# Mutating a minibinder against a DUF2299 domain-containing protein

The target is a DUF2299 domain-containing protein from Candidatus Woesearchaeota archaeon.

Target sequence: MENPHDFLVQWTISFIKNKDSIAKKIERMENGKDGFDLYVKYKDREQYFIIIPKLSDIDPIIQRINNEHRFSIVALNSKENFDAVLKNWNKLIGFKFLNIIFVNPFSELDKKWSIFPHTHHKICDESSLETGLKSMFSMVEPIEERQLMAKLTS

Starting binder: QTLREMAEQAKAHIEANKYGNLDLQESQAISAIPEEAPEGEEDELIKVLKEVREFVDELKEEVAAARQ

Structure prediction before any mutation:
Amino acid sequence: MENPHDFLVQWTISFIKNKDSIAKKIERMENGKDGFDLYVKYKDREQYFIIIPKLSDIDPIIQRINNEHRFSIVALNSKENFDAVLKNWNKLIGFKFLNIIFVNPFSELDKKWSIFPHTHHKICDESSLETGLKSMFSMVEPIEERQLMAKLTS
Amino acid sequence: QTLREMAEQAKAHIEANKYGNLDLQESQAISAIPEEAPEGEEDELIKVLKEVREFVDELKEEVAAARQ
């Protein structure tokens, strides 16, 4: 596990399993299903994961997701990634079942936060949304891909 | 755990911390409740989340009045 992507995949697997430790709803978990990094079949739903430490271009991701399935984007909690989500907000709100999870596995504070862009957009007014999102970003220490690579090689 | 129960728990937590960051707490609830939503309850989900938003709006007015 020397590269950021593979580390984040393993972090996500551990996160999913830990979250399911009591309810035990997971029936199946597959790596690499249909070109997605991770697939989870729960008793009552299924979910696809796109694991991308640095969100350089969101358009290829948008081409692959839809409103028929539940999708999660898992990215590092970096200022660049947060700004990319905000810049592309109007494209992301069209996906009713999309959530985005921002992660810093080494944060001394909370290690992740998440949003459902469609739901936040539909419920929050503009001023409370911006303040709330910035506050959530600040609950997790920021981390860049370079910093993660450095921690993995040290 | 029903959506209604989750929304009531969120409102109770937010009220207990009403002098803190209400926008953060609202956004956290809006992220957490949908994650647990049963398949096929999208209309009820939106309804309970709007009630949380309205509750937060009321708390903001209360807090603003207390600070006057």
């Amino acid at each position: 596990m020397e590269n950021p992507h593979d580390f984040l995949v393993q972090w996500t697997i551990s996160f999913i399993k830990n979250k399911d430790s009591i309810a035990k709803k997971i029936e199946r978990m597959e790596n690499g299903k249909d070109g997605f990094d991770l697939y989870v079949k729960y008793k009552d739903r299924e979910q696809y994961f796109i694991i991308i430490p640095k969100l350089s271009d969101i358009d290829p991701i948008i081409q692959r997701i839809n409103n028929e399935h539940r999708f999660s984007i898992v990215a590092l909690n970096s200022k660049e990634n947060f700004d990319a989500v905000l810049k592309n907000w109007n494209k992301l709100i069209g996906f009713k079942f999309l959530n985005i999870i921002f992660v810093n596995p080494f944060s001394e504070l909370d290690k992740k936060w998440s949003i459902f862009p469609h739901t936040h957009h539909k419920i929050c007014d503009e001023s409370s949304l911006e303040t709330g999102l910035k506050s959530m970003f600040s609950m997790v220490e920021p981390i860049e891909e370079r910093q993660l690579m450095a921690k993995l090689t040290s | 755990q029903t959506l209604r129960e989750m929304a009531e728990q969120a409102k109770a937590h937010i009220e207990a911390n009403k002098y803190g960051n209400l926008d953060l707490q609202e956004s956290q609830a809006i992220s957490a409740i949908p994650e647990e939503a049963p398949e096929g309850e999208e209309d009820e989900l939106i309804k309970v989340l709007k009630e949380v938003r309205e509750f937060v709006d009321e708390l903001k007015e209360e807090v603003a009045a207390a600070r006057q």

All structures and outcomes here are computed predictions rather than measurements, so real binding may differ.

## Design 1: L49Q

Leu49, in the binder's third helix, rests against target Ile123. Predicted affinity with L49Q falls far below that of the starting binder, our incumbent. No reliable binding position emerges, probably because a polar amide is a poor partner for the hydrophobic Ile123.

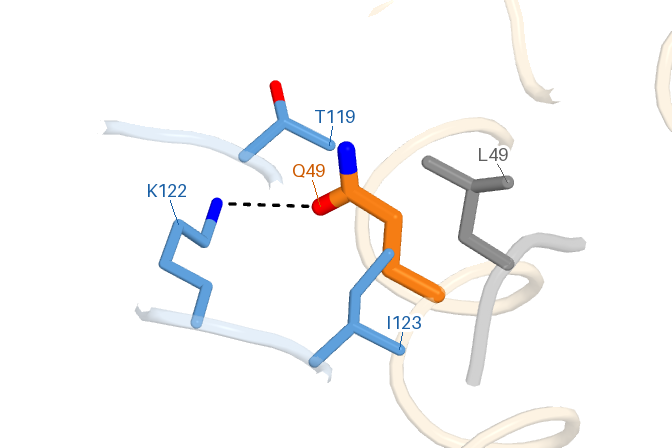
L49Q, with the old side chain in gray, the new one in orange, and target Thr119, Lys122 and Ile123 in blue. These views use one predicted model apiece and draw its polar contacts as dashes; some don't hold up in repeat predictions, and the text doesn't count them.

## Design 2: S27E

Ser27, in binder helix 2, makes a backbone hydrogen bond to target His120 and lies against Gly132 and Met136. With S27E, the complex is predicted to form much less readily. Glutamate keeps only the Met136 contact, and binder Asn21 and Asp23 lose their partners too. A long, charged side chain likely doesn't fit this close to the target helix.

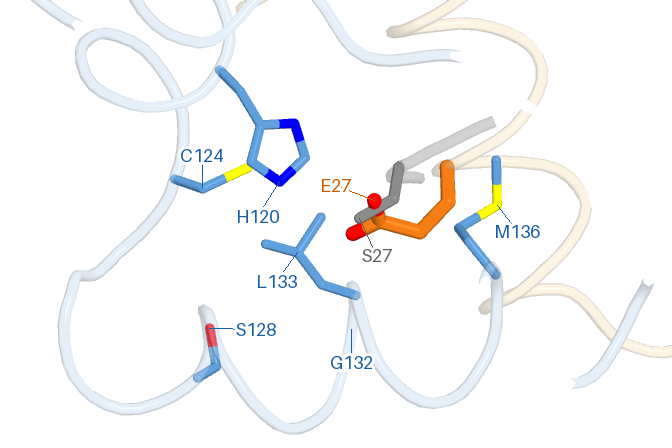
S27E beside target His120, Gly132 and Met136.

## Design 3: E39D

Glu39, in a binder loop, forms a salt bridge with target Arg70. Compared with the incumbent, E39D produces far looser predicted binding. The binder's placement becomes uncertain. Since the charge is unchanged, aspartate's shorter reach may be the problem.

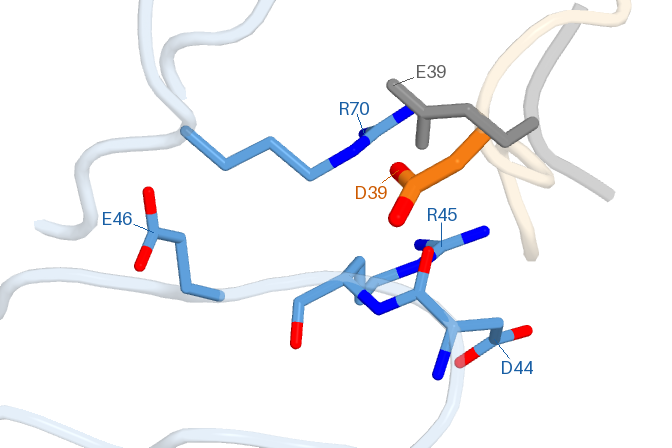
E39D overlaid on the earlier pose, near target Arg45 and Arg70.

## Design 4: L24Q and S27V

In binder helix 2, Leu24 covers target Ser135, Met136 and Met139, while Ser27 meets His120, Gly132 and Met136. With L24Q and S27V, the binder is expected to bind much less strongly. It finds no dependable pose. Glutamine may suit the methionines poorly, or branched valine may crowd Gly132, but the effects can't be separated.

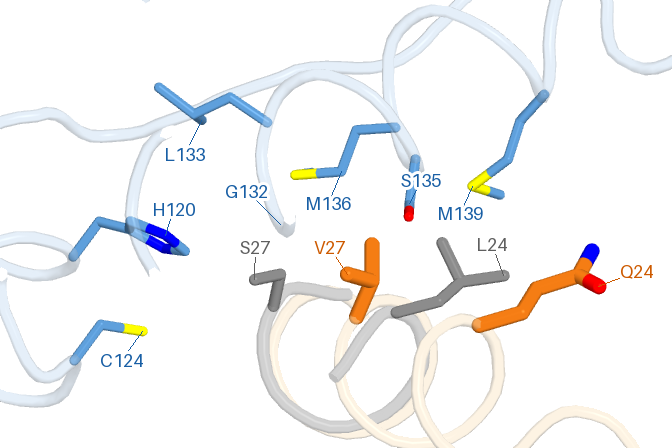
L24Q and S27V facing target His120, Gly132, Met136 and Met139.

## Design 5: L24I and P38N

Binder Leu24 contacts target Ser135, Met136 and Met139, whereas the binder's loop residue Pro38 has no steady partner. Predicted affinity declines sharply with L24I and P38N.

Ile24 keeps only Ser135, and Asn38 just grazes target Asp44 and Arg70. Binder Asn21 and Asp23 disengage, while Glu42 picks up target Lys96, His118 and Lys122. This suggests a shifted binder whose new polar contacts don't make up for the lost packing.

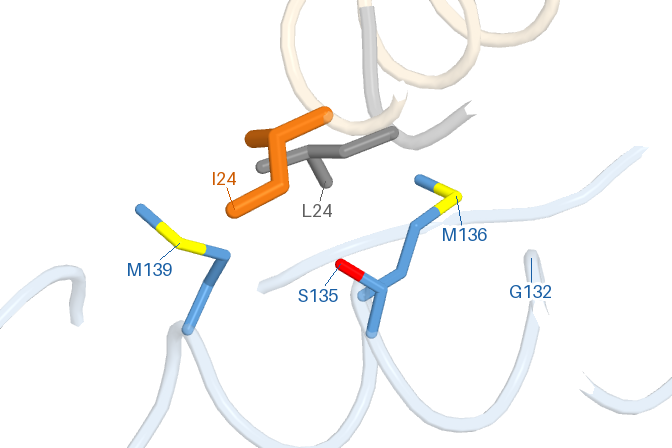
L24I beside target Ser135, Met136 and Met139.

## Design 6: D23R and I30L

Along binder helix 2, Asp23 touches target Ser128 and Thr131, and Ile30 nestles among Thr119, His120 and Ile123. After D23R and I30L, the modelled complex forms far less readily. Its geometry is too uncertain to read contacts from. The bulky charge reversal, the altered branching, or both could be responsible.

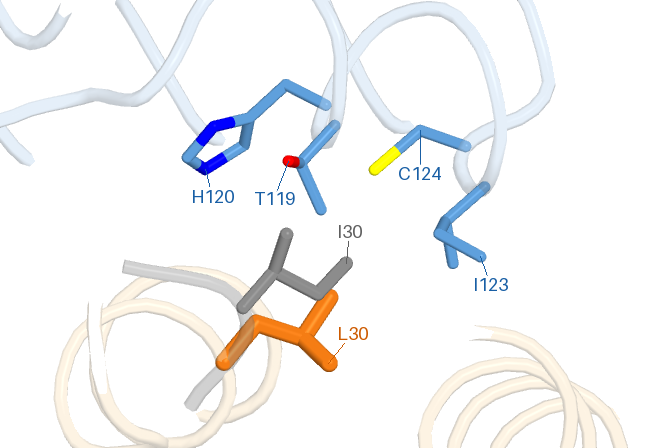
I30L overlaid on the earlier pose, with target Thr119, His120 and Ile123.

## Design 7: E35D and E42M

Binder Glu35, in helix 2, pairs with target Lys19 and leans on Phe116, while binder Glu42, in helix 3, brushes Phe97. E35D with E42M gives looser predicted binding than the incumbent.

Asp35 keeps both interactions and adds a backbone hydrogen bond to target Arg45, and Met42 settles against target Lys96 and Phe97. These contacts don't explain the decline.

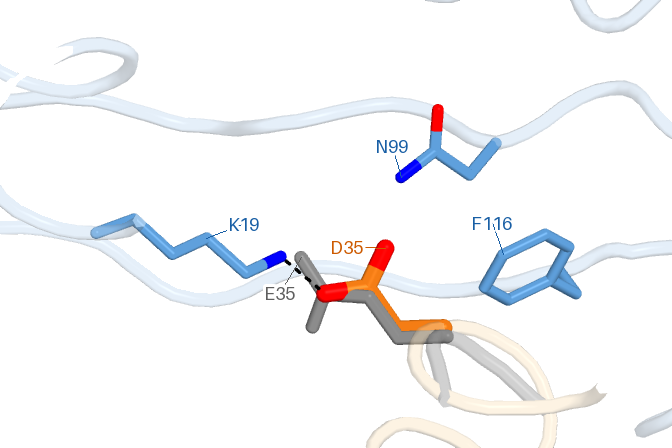
E35D near target Lys19, Asn99 and Phe116.

## Design 8: I46Y

Ile46, in binder helix 3, sits against target Lys122 and Ile123. Given I46Y, the binder is expected to hold the target much more weakly. No convincing arrangement is found, plausibly because the large ring can't fit where a compact aliphatic side chain does.

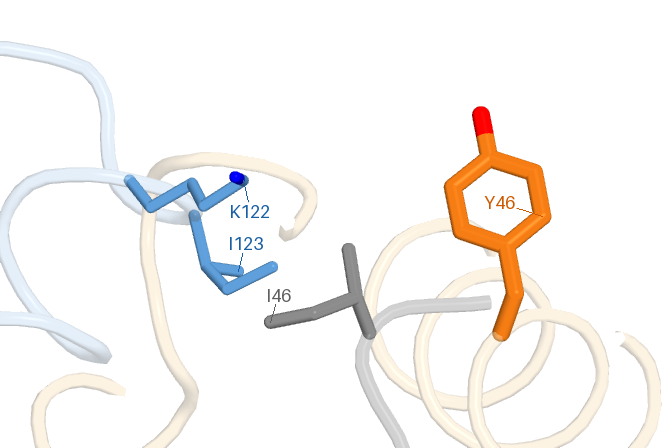
I46Y overlaid on the earlier pose, against target Lys122 and Ile123.

## Design 9: E35D

Here E35D comes alone, shortening the binder side chain that meets target Lys19 and Phe116. Predicted affinity drops far below the incumbent's. The binder has no well-defined position, which suggests that side-chain length matters here. The milder loss in design 7 hints that E42M partly compensates.

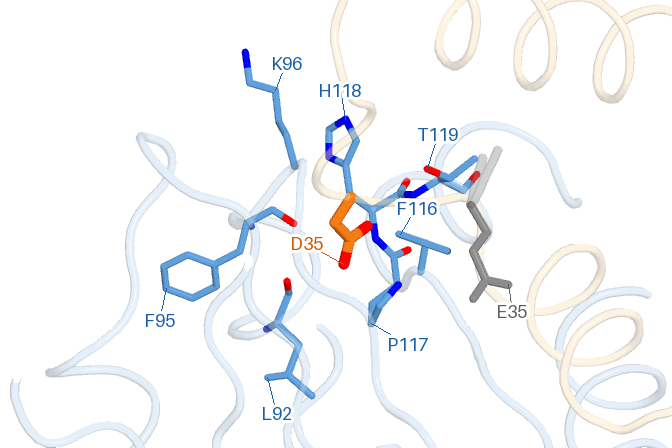
E35D overlaid on the earlier pose, with target Phe95, Lys96, Phe116 and His118.

## Design 10: E26A and E35V

Glu26, in binder helix 2, only skims target Cys124 and Ser128, while binder Glu35 engages Lys19 and Phe116. With E26A and E35V, the complex is predicted to form less readily.

Ala26 has no steady partner, and Val35 keeps Phe116 but cannot form the salt bridge. Binder Asp23, Ile30 and Arg53 also lose some contact. The missing charge at 35 may contribute, but aspartate keeps that charge and alone fares worse, so charge is not the whole story.

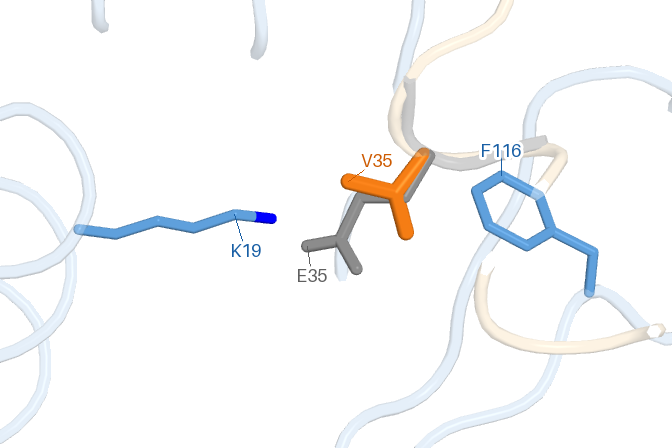
E35V beside target Lys19 and Phe116.

## Design 11: L24I

This time L24I stands alone, at the binder position covering target Ser135, Met136 and Met139. It produces much looser predicted binding than the incumbent. The binder can't be placed reliably, so this mutation could account for the loss in design 5. Hydrophobicity is apparently not enough, and the methionines seem to favor leucine's shape.

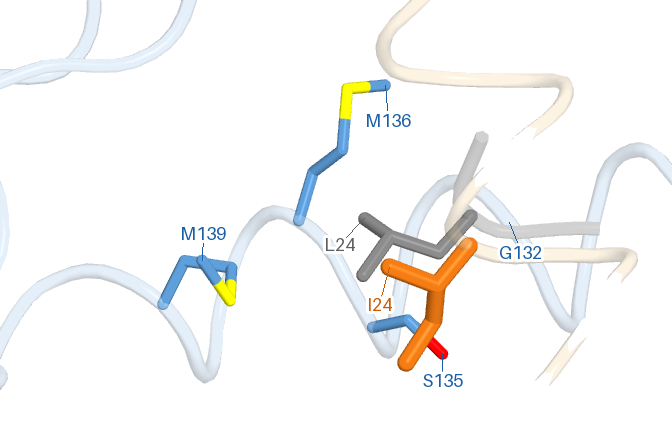
L24I overlaid on the earlier pose, with target Ser135, Met136 and Met139.

## Design 12: D23L and Q28S

In binder helix 2, Asp23 lies on target Ser128 and Thr131, and Gln28 on target Met136. With D23L and Q28S, the binder is expected to bind far less strongly. No trustworthy pose results. Leucine may suit those hydroxyl groups poorly, or serine may leave Met136 uncovered, but neither is tested alone.

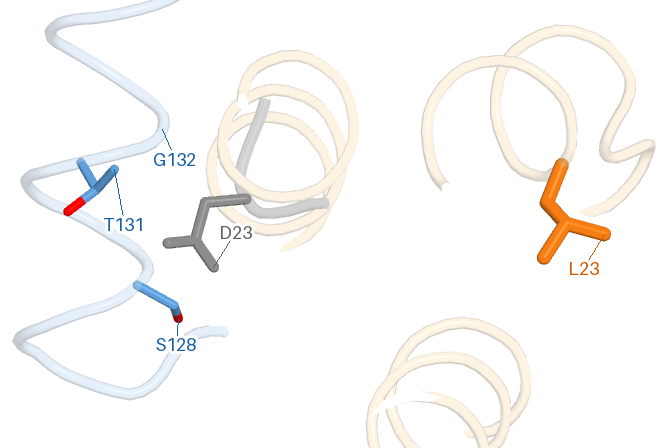
D23L overlaid on the earlier pose, near target Ser128 and Thr131.

## Design 13: E26L and E61K

Binder Glu26 makes only glancing contact with target Cys124 and Ser128, and Glu61, in binder helix 3, has no steady partner. Predicted affinity improves with E26L and E61K, and both carry forward in the new incumbent.

Leu26 now packs against Cys124, and binder Asp23 and Lys60 gain hydrogen bonds to Ser128. Leucine is a plausible match for the fairly nonpolar cysteine, though Lys61 could help through overall charge, so the credit belongs to the pair.

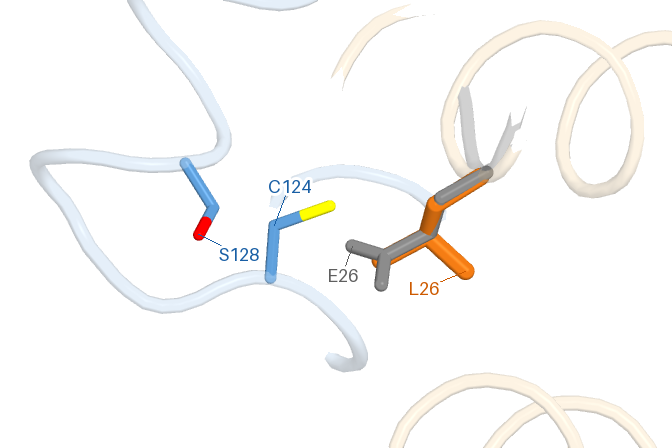
E26L beside target Cys124 and Ser128.

## Design 14: I30N

Binder Ile30 fills the space by target Thr119, His120 and Ile123. Upon I30N, the modelled complex forms less readily than the incumbent's.

Asn30 loses Thr119, the hydrogen bonds to target Ser128 disappear, and binder Gln28 leaves target Met136. Gains elsewhere, including a salt bridge from binder Arg53 to target Asp125, don't compensate. The site probably prefers a nonpolar side chain.

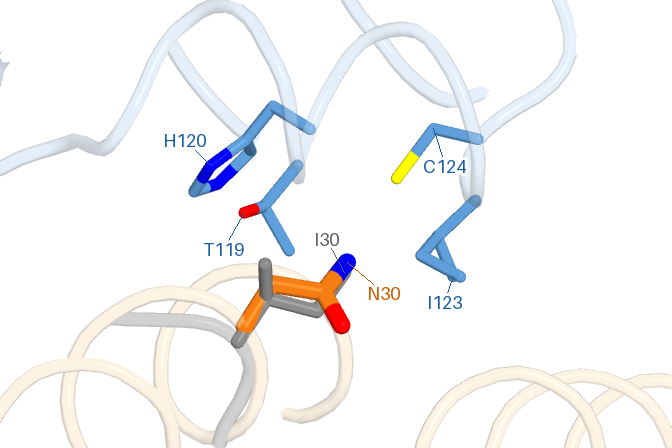
I30N among target Thr119, His120 and Ile123.

## Design 15: P34A

Pro34, late in binder helix 2, rests on target Phe116. P34A produces tighter predicted binding and joins the incumbent.

Ala34 keeps the Phe116 contact. Binder Glu35 gains a salt bridge to target Arg45, while binder Glu39 and Lys50 let go of Arg70 and Ile123, respectively. Proline restricts the backbone and lacks an amide hydrogen, so removing it may let the helix end settle better.

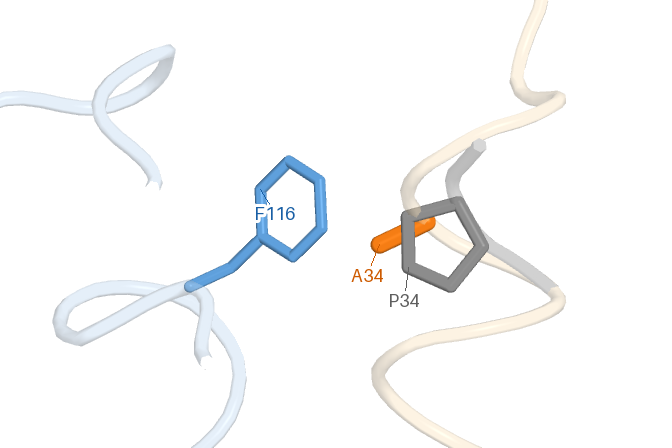
P34A against target Phe116.

## Design 16: S31A and A34S

Ser31, in binder helix 2, hydrogen-bonds to target His120 and the Ser114 backbone, and binder Ala34 touches Phe116. With S31A and A34S, the binder is expected to bind about as strongly, so the incumbent stays.

Ala31 loses those bonds and only brushes the surface, while Ser34 keeps Phe116. Binder Glu35 loses its bridge to target Arg45, and binder Glu36 gains one to Lys19. Both small replacements seem tolerated.

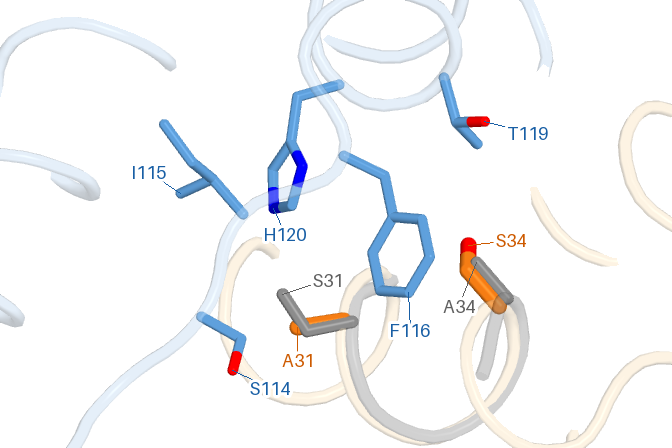
S31A and A34S near target Ser114, Phe116 and His120.

## Design 17: S31A

S31A alone removes the binder hydroxyl that bonds to target Ser114 and His120. Predicted affinity shows no real departure from the incumbent, which is kept.

Ala31 lightly touches target Ser114, Phe116 and His120. Serine's hydrogen bonds may only just repay the cost of shedding water. The bridge from binder Glu35 to target Arg45 again vanishes without penalty, so it is unlikely to explain the benefit of P34A.

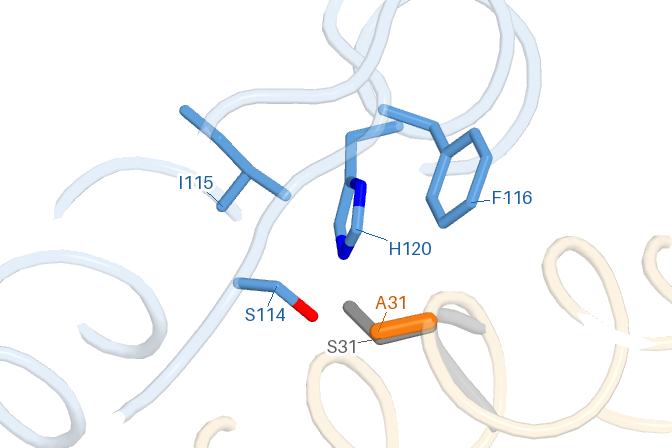
S31A beside target Ser114, Phe116 and His120.

## Design 18: D23S and A34F

Binder Asp23 hydrogen-bonds to target Ser128 and touches Thr131, while binder Ala34 meets Phe116. With D23S and A34F, the complex is predicted to form about as readily, and neither is adopted.

Ser23 keeps the packing without the hydrogen bond. Phe34 spreads over target Phe97, Phe116 and Thr119, and binder Glu35 trades its Arg45 bridge for bonds to target Lys112 and Ser114. However, binder Ser27 leaves target Gly132 and binder Ile30 leaves Thr119, so gains and losses may cancel.

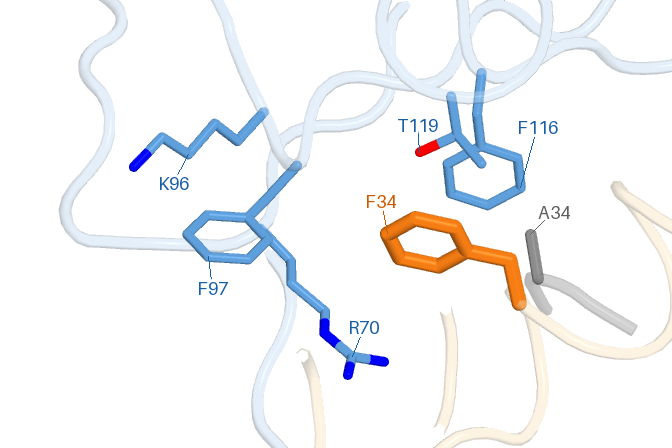
A34F among target Phe97, Phe116 and Thr119.

## Design 19: D23S

D23S alone removes the binder carboxylate next to target Ser128 and Thr131. It produces roughly equivalent predicted binding, and the incumbent stands. Ser23 touches both residues without the hydrogen bond, and salt bridges shift as in design 16. A small polar residue seems sufficient here, which also implies that A34F adds little.

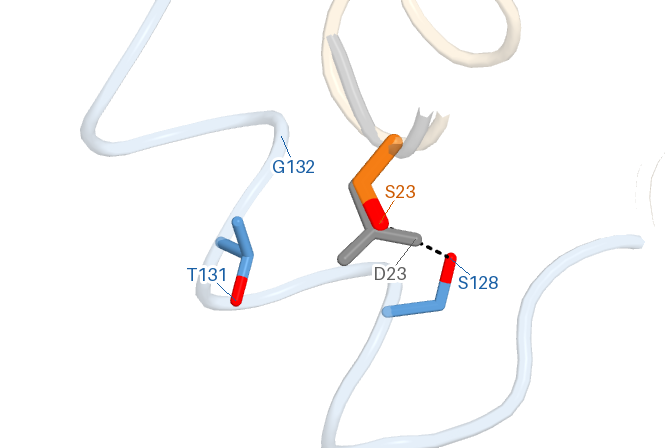
D23S beside target Ser128, Thr131 and Gly132.

## The resulting binder and what the target wants

The best design overall is design 15, carrying E26L, E61K and P34A. Its interface is modelled with confidence, and it is predicted to bind far better than the starting binder.

Final sequence: QTLREMAEQAKAHIEANKYGNLDLQLSQAISAIAEEAPEGEEDELIKVLKEVREFVDELKKEVAAARQ

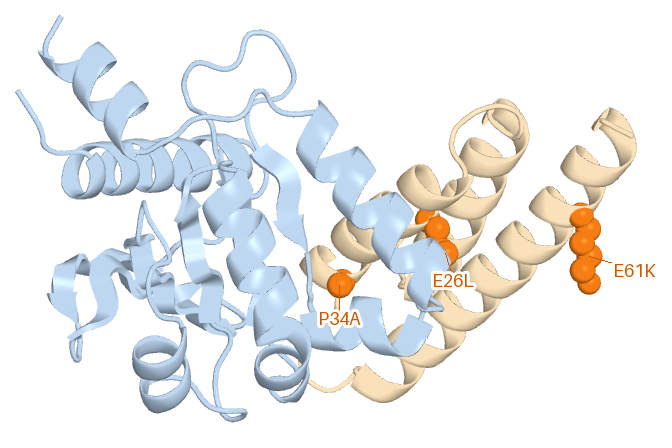
The whole complex, with the target in pale blue, the binder in pale orange, and E26L, P34A and E61K as orange spheres.

The predictions favor closely fitted aliphatic side chains on binder helices 2 and 3. Leu24 covers target Met136 and Met139, while binder Ile30, Ile46 and Leu49 surround target Ile123, whose backbone also bonds to binder Arg53. Leu26, favored together with Lys61, extends this patch to target Cys124.

Around that core, they favor a small serine at binder position 27, facing target Gly132, and glutamate at 35, reaching target Lys19 and Phe116. Binder position 34 accepts alanine, serine or phenylalanine, with alanine preferred over proline. Position 31 takes serine or alanine, and 23 takes aspartate or serine, so their hydrogen bonds appear dispensable.

The predictions argue against polar amides at binder positions 30 and 49, glutamate at 27 and tyrosine at 46. They also warn against trusting a swap because it looks conservative: L24I, E35D and E39D each sharply weaken the starting binder's predicted affinity.